The target is a nuclease from Brevundimonas.

Target sequence: MTVALIGVMAFYVTLNWSPVGDPLPAQTAIAAMPTAIPDRATLACAVAYINDGDTLRCRDGTPIRLHAVAAREADETCSTGHPCPTATAASATHELTRLAAGRTIRCQPTGRSYNRVTAICWTPEGEEINCAMIRSGTALVWEKFERQAPLCRLR

Starting binder sequence: GKTDEELEAMFLASLEADGALDNVTDQSVENAYEDYKEAGVLTKAEAERFYFIMERMLAEAQAQ

A model of the two together, with the target as the first chain:
């Protein structure tokens, strides 16, 4: 490991090893390194389309609701009792489209109803989609659900 | 419009469909809310009343 490169690249290379402590704040972080997709992400979802900023549908028809992510509804309103982001529904849909459309993502189910799976999902590169939506500012974290199953390094 | 009793019955039907009658959670409320809104069977005012009715029923279940 080259100490001089650390000083010049601001941790670009040396942060490839896995830190175990508290992450730097997002404003001061050199970069959030992509992580490997966890083994608990047992559900493969070939994405058929993006419904809105927190819901997508797999090619097999399965609707995936992003765990602990709150985006505006497609009509630019917020549902009763939901965290209500200032970012538009269109911007959230665009960001989720950039992350997931046309790709096979892997999801860890966190809950399910009769016909819907709530999940934490990762891109093929290992980026956690739920956290990316929140970090981009297009969606808000839904604290009560995040406490039940924490997302990536949001703090 | 729908009465409070009809809205309560709708939540119970959603809980039964999810196998959640014995374990009502925050997720149960969100599942029912989203499912019935997507089905288009609630006016905006009814959806708001439905949400508050479900939250009351969740609180009652958790107090037991």
């Amino acid at each position: 490991m080259t100490v001089a490169l650390i000083g010049v690249m601001a941790f670009y290379v040396t942060l490839n090893w896995s830190p175990v402590g508290d992450p730097l704040p997002a404003q001061t972080a050199i970069a959030a390194m992509p992580t490997a997709i966890p083994d608990r992400a047992t559900l493969a979802c070939a994405v058929a389309y993006i419904n809105d900023g927190d819901t997508l549908r797999c090619r097999d028809g399965t609707p995936i609701r992003l765990h602990a992510v709150a985006a505006r509804e497609a009509d630019e309103t917020c549902s009763t009792g939901h965290p209500c982001p200032t970012a538009t529904a269109a911007s959230a849909t665009h960001e989720l489209t950039r992350l997931a459309a046309g790709r096979t993502i892997r999801c860890q189910p966190t809950g399910r109803s009769y016909n819907r799976v709530t999940a934490i999902c990762w891109t093929p590169e290992g980026e956690e989609i739920n956290c990316a939506m929140i970090r981009s500012g297009t969606a808000l974290v839904w604290e009560k659900f995040e406490r039940q199953a924490p997302l990536c390094r949001l703090r | 419009g729908k009465t409070d009793e009809e809205l309560e019955a709708m939540f119970l039907a959603s809980l039964e469909a999810d196998g959640a009658l014995d374990n009502v959670t925050d997720q149960s409320v969100e599942n029912a809310y989203e499912d019935y809104k997507e089905a288009g069977v609630l006016t905006k005012a009814e959806a708001e009343r439905f949400y508050f009715i479900m939250e009351r029923m969740l609180a009652e279940a958790q107090a037991q």

All structures and outcomes here come from computation, and none has been measured in an experiment.

Problem 1. How does the starting binder respond to Q27M and D35E in helix 2, together with Y51L in helix 3?

Solution. Predicted affinity decreases sharply, so the starting design remains the parent sequence. In it, Q27 hydrogen-bonds to target T118, D35 forms a salt bridge with target R116, and Y51 rests against target T80 and G81. The variant cannot be placed reliably. Losing the amide, lengthening the acid or removing the ring could each contribute.

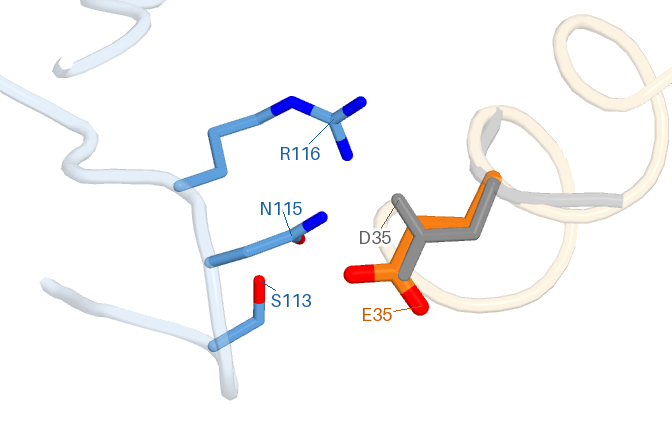
Binder mutation D35E is overlaid on the parent pose near target S113, N115 and R116, with the old side chain gray, the new one orange and target residues blue. Throughout, dashed lines are the polar contacts of just the one model drawn; the description keeps to bonds found in a majority of the models.

Problem 2. What follows from D26W and E38Q in helix 2, with E55Q in helix 3?

Solution. The calculation strongly disfavors this variant. Binder D26 and E38 originally pair with target K144 and R116, respectively, while E55 only grazes K144. No dependable pose emerges, plausibly because every mutation removes a negative charge facing a basic surface.

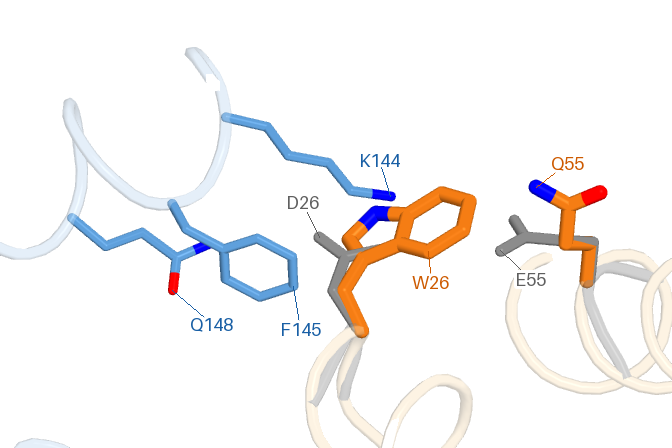
D26W and E55Q are overlaid on the parent pose beside target K144, F145 and Q148.

Problem 3. What does E30Y, in helix 2, do on its own?

Solution. Predicted binding is greatly reduced. Binder E30 hydrogen-bonds to target H82 and nestles against H82, W142 and F145. An aromatic residue might seem suited to these rings, but the variant's placement is uncertain. Tyrosine may be too bulky, or unable to reproduce the carboxylate's hydrogen bond.

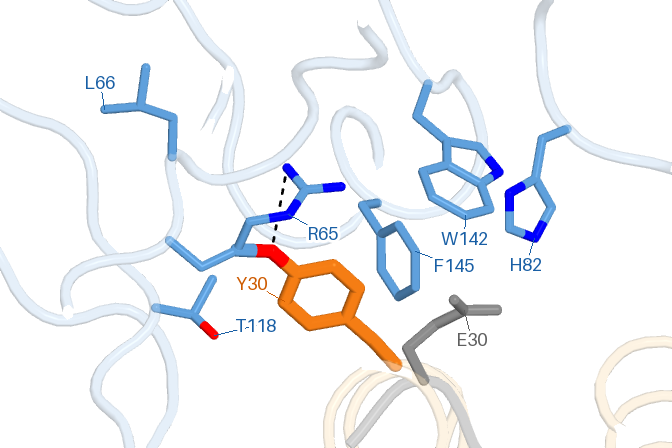
E30Y is shown with target residues including H82, W142 and F145.

Problem 4. How does one mutation in each helix, D18S, E30D and Y51W, affect the prediction?

Solution. The variant comes out far behind, with no trustworthy pose. In the parent sequence, D18 lies against target S113 and hydrogen-bonds to the backbone of Y114. Shorter side chains at binder positions 18 and 30 may fall short of their partners, while tryptophan may crowd the target's T80 loop.

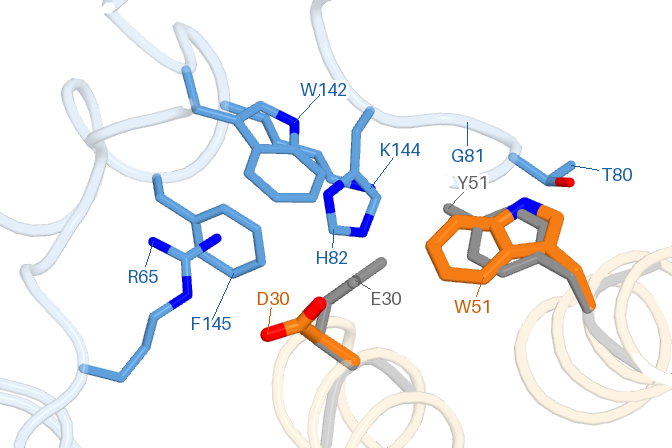
Y51W and E30D are superimposed on the parent pose near target T80, G81, H82 and W142.

Problem 5. What happens when D18F in helix 1 joins N31Q and E34N in helix 2?

Solution. Predicted affinity decreases steeply. Binder D18 and N31 originally touch target S113, and E34 forms salt bridges with target R65 and R116. Asparagine cannot supply that charge pairing, but with no reliable model of the variant, the loss cannot be assigned to one mutation.

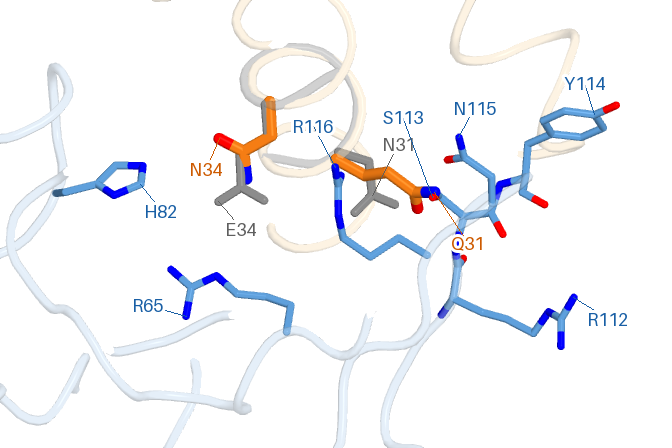
N31Q and E34N are laid over the parent pose near target R65, S113 and R116.

Problem 6. How does A17E in helix 1 fare alongside E48D and F52W in helix 3?

Solution. This variant is favored by the calculation and becomes the parent sequence. Binder A17 scarcely reaches target Y114, whereas the longer E17 lies against it. D48 hydrogen-bonds to target T80, which E48 only brushes, and W52 keeps the packing of F52 against T80. Closer engagement of both target loops probably helps, though no mutation is tested alone.

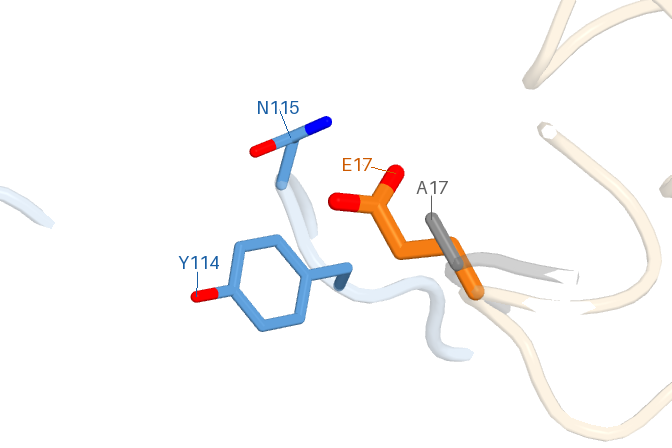
A17E is shown beside target Y114 and N115.

Problem 7. What do E30D and K37P in helix 2, plus E55Q in helix 3, do to this new parent sequence?

Solution. They greatly reduce predicted binding and leave the pose unresolved. Before mutation, binder K37 forms a salt bridge with target E73 and a hydrogen bond with S79, while binder E55 now pairs with target K144. Both charges disappear, proline may distort helix 2, and D30 may not reach target H82.

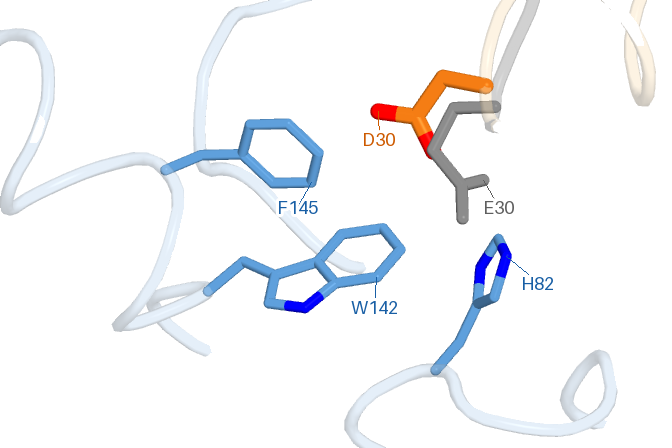
E30D is overlaid on the parent pose among target H82, W142 and F145.

Problem 8. Where do E30P and D35E in helix 2, with Y51W in helix 3, leave the binder?

Solution. It falls far behind in the prediction. The parent sequence uses D35 to engage target N115 and R116, and E30 to hydrogen-bond to target H82. The new contacts are uncertain, but proline lacks the side chain for that bond and tends to break helices, making it a plausible contributor.

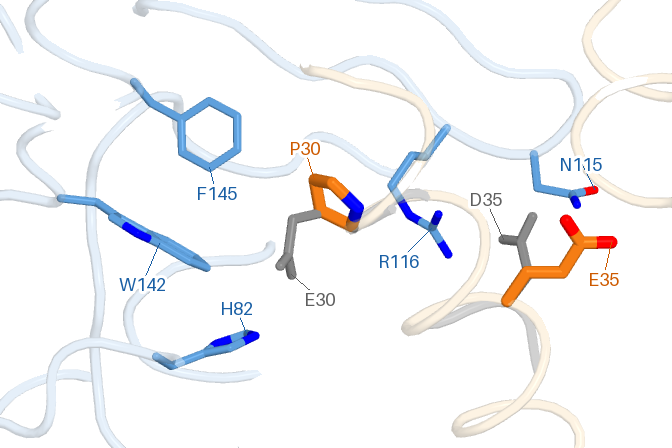
D35E and E30P are superimposed on the parent pose near target H82, N115 and R116.

Problem 9. What is the effect of E17R, E38Q and E55D, one in each helix?

Solution. Predicted affinity decreases. Binder R17 still lies against target Y114, but Q38 loses the salt bridges to target R57 and R116, and D55 loses the one to K144. Nearby, binder E34 gains packing against target R116 as D35 loses it against N115. The pattern suggests that charge matters at position 38 and reach at position 55.

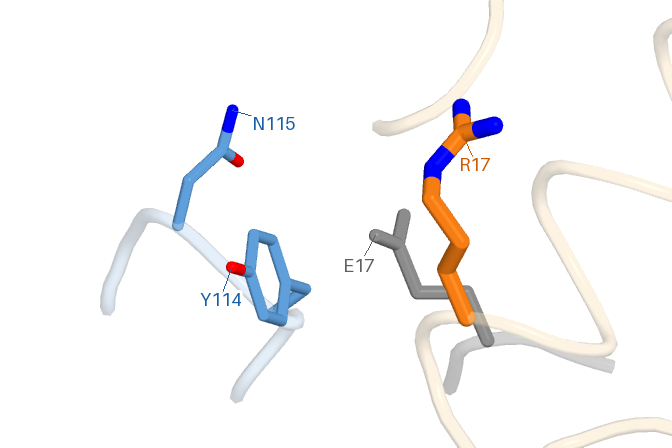
E17R is shown next to target Y114 and N115.

Problem 10. How does the calculation treat E34D and D35T in helix 2, combined with W52T in helix 3?

Solution. Predicted binding is improved, and all three mutations enter the parent sequence. Binder D34 keeps the salt bridge to target R65 and rests against R116 instead of pairing with it. T35 retains the hydrogen bond to target N115 but gives up its R116 bridge, and T52 hardly meets target T80. Binder D18 gains a hydrogen bond to target S113, while N31 loses a backbone hydrogen bond with R116. Smaller side chains may let the binder settle better, but the contacts alone do not explain the gain.

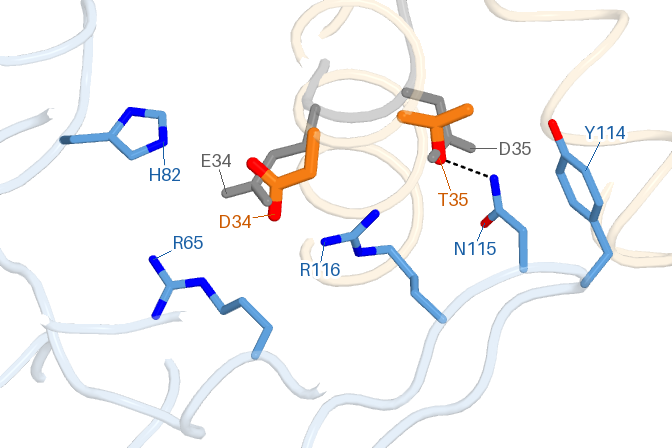
D35T and E34D are shown with target R65, N115 and R116.

Problem 11. What happens when Y51F alone removes a hydroxyl group from helix 3?

Solution. The variant is strongly disfavored by the calculation. Like tyrosine, F51 sits against target T80, G81 and H82. Elsewhere, binder Q27 and T35 lose their hydrogen bonds to target T118 and N115, Q27 gains contact with F145, and E30 shifts its packing from F145 to H82. The hydroxyl may help set the binder's overall position, although the local contacts do not reveal how.

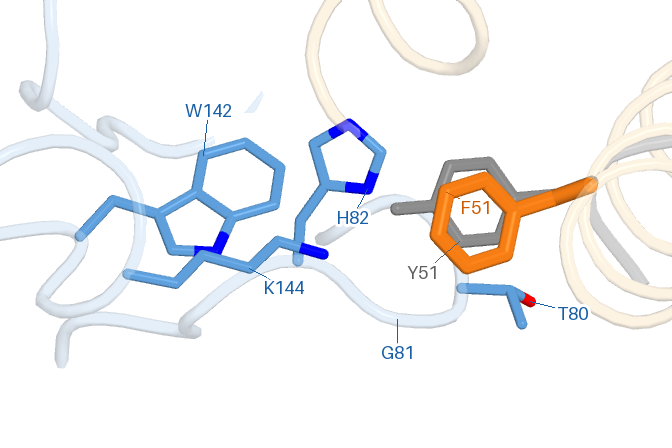
Y51F is shown beside target T80, G81 and H82.

Problem 12. How do D18N, T35D and A61R, in helices 1, 2 and 3 respectively, compare with the parent sequence?

Solution. They come out behind in the prediction. Binder N18 keeps the bond to the target Y114 backbone but loses its hydrogen bond and packing with S113. D35 trades the hydrogen bond with target N115 for a salt bridge with R116, and position 61 makes no lasting contact either way. The restored bridge apparently does not offset the losses.

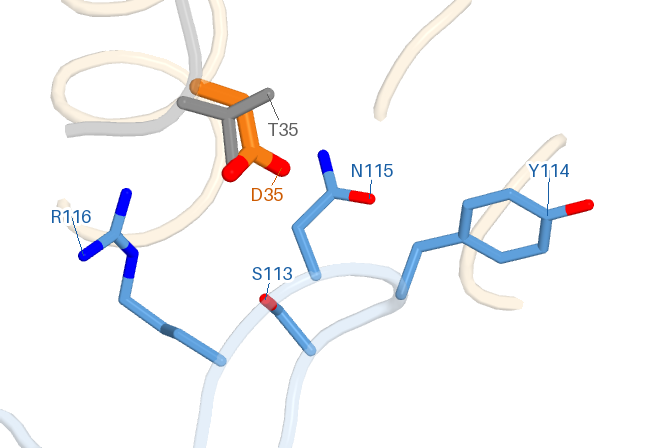
T35D is shown near target S113, Y114, N115 and R116.

Problem 13. What if D18N is instead combined with D34E in helix 2 and D48K in helix 3?

Solution. A large decrease in predicted affinity follows. Binder N18 now keeps only its hydrogen bond to target S113. E34 still pairs with target R65 but no longer lies against R116, and K48 touches target T80 without hydrogen bonding. Binder E38 also loses its R116 bridge, while T35 switches from target N115 to R116. A new hydrogen bond from binder E17 to target Y114 seems insufficient to compensate.

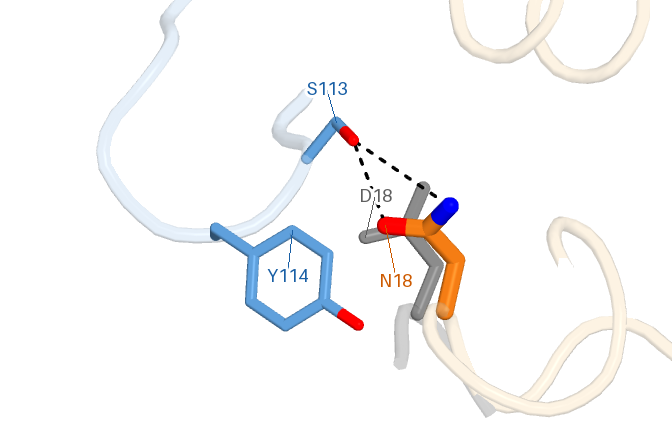
D18N is shown with target S113 and Y114.

Problem 14. What comes of D18P, E38D and D48E, spread over the three helices?

Solution. Predicted binding is much reduced, and no convincing pose emerges. Proline cannot reproduce the side-chain hydrogen bonds of binder D18. The other mutations preserve charge but alter reach, which may upset the E38 bridge to target R116 and the D48 bond to target T80.

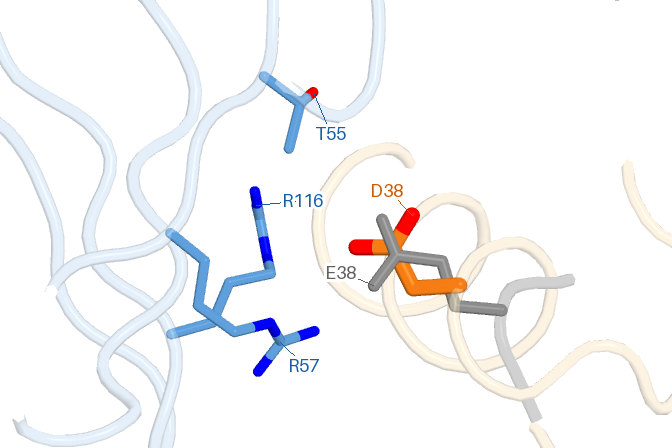
E38D is shown near target T55, R57 and R116.

Problem 15. How does the binder fare with E17D, D34N and Y51R, again one per helix?

Solution. The calculation heavily disfavors the variant and cannot settle its position. The mutations shorten the side chain lying against target Y114, neutralize the partner of target R65, and replace the ring at the target's T80 loop with a flexible cation. Any of these could be responsible.

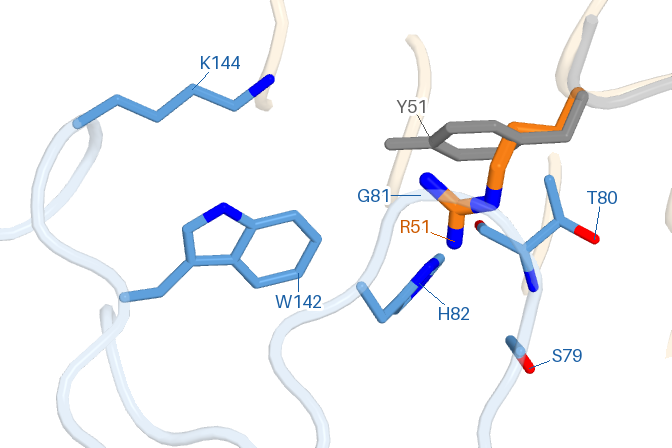
Y51R is laid over the parent pose near target T80, G81 and H82.

Problem 16. What is predicted for N31Y and Y33S in helix 2, with Y51Q in helix 3?

Solution. This variant trails far behind in the prediction. Binder Y33 normally hydrogen-bonds to target S79 and leans on S79 and H82, along the loop that Y51 also contacts. Removing both rings may leave that loop unsupported, and Y31 may crowd target S113, but the pose is too uncertain to tell.

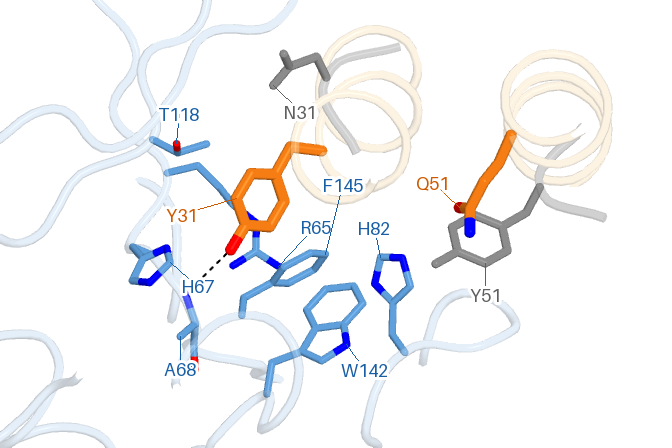
N31Y and Y51Q are shown with target residues including R65, H82 and W142.

Problem 17. What results from D26N in helix 2, with D48R and Y51W in helix 3?

Solution. Predicted affinity decreases greatly, with no reliable placement. Binder D26 lies against target K144 and F145 and forms a salt bridge with K144, which asparagine cannot preserve. The larger R48 and W51 may also fit poorly around target T80.

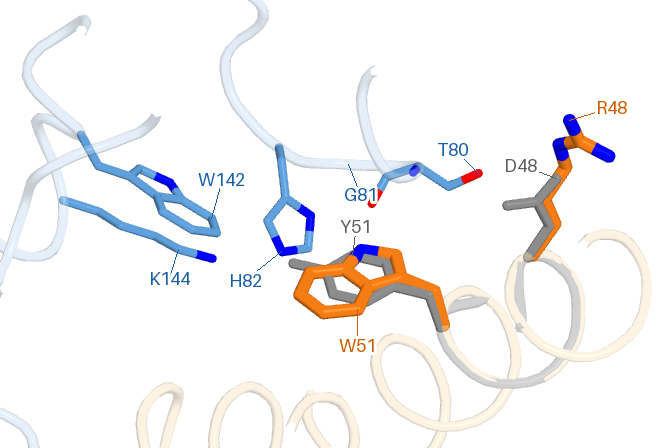
Y51W and D48R are overlaid on the parent pose near target T80, G81 and H82.

Problem 18. What does E17L, in helix 1, do by itself?

Solution. Predicted affinity increases, and the mutation is kept. Both binder side chains lie against target Y114, so the contact partner is unchanged. Leucine probably offers the aromatic ring a better nonpolar surface, without the cost of partly burying a charge.

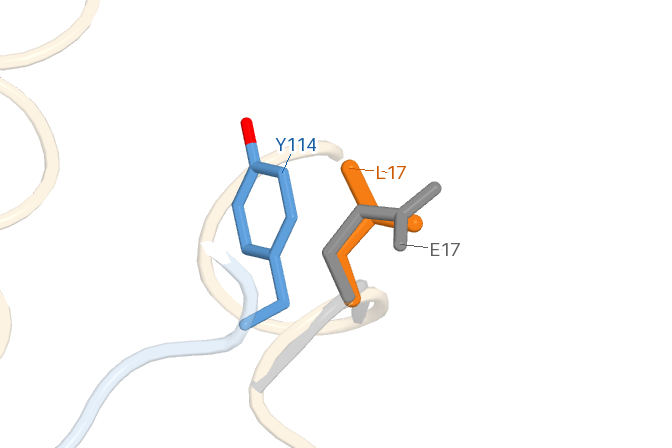
E17L is shown beside target Y114.

The best design overall carries A17L, E34D, D35T, E48D and F52T. It comes out far ahead of the start in the prediction, with a confidently modelled interface.

Final binder sequence: GKTDEELEAMFLASLELDGALDNVTDQSVENAYDTYKEAGVLTKAEADRFYTIMERMLAEAQAQ

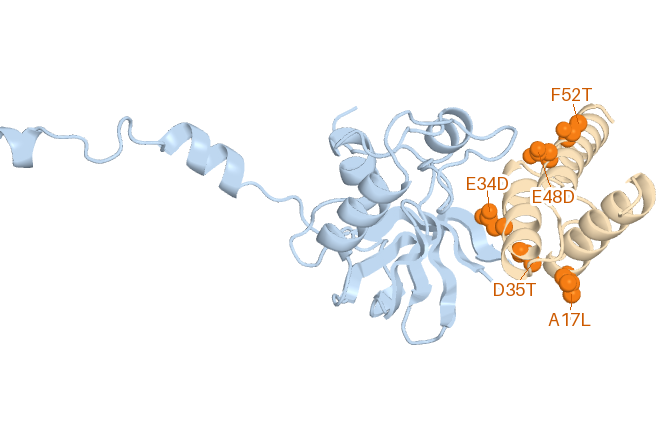
The final complex is shown with the target pale blue, the binder pale orange and side chains that differ from the start as orange spheres.

Against this target, the predictions favor acidic binder residues facing basic target residues: D26 and E55 at K144, D34 at R65, and E38 at R57 and R116. Binder K37 and K44 supply the opposite charge for target E73 and D75. The favored design also uses polar side chains for hydrogen bonds, from binder D18 to target S113 and Y114, Q27 to T118, E30 to H82, T35 to N115, and D48 to T80. Tyrosines at binder positions 33 and 51 cover the target loop from S79 to H82, and leucine at 17 suits target Y114.

The clearest mutations to avoid are E30Y and Y51F, each strongly disfavored alone. With less certainty, because the mutations come in groups, the predictions also argue against neutralizing the acids at 18, 26, 34, 38 and 55, or placing proline in the interface helices. Extra salt bridges to target R116 are not automatically rewarded: the calculation prefers the combination containing compact D34 and neutral T35.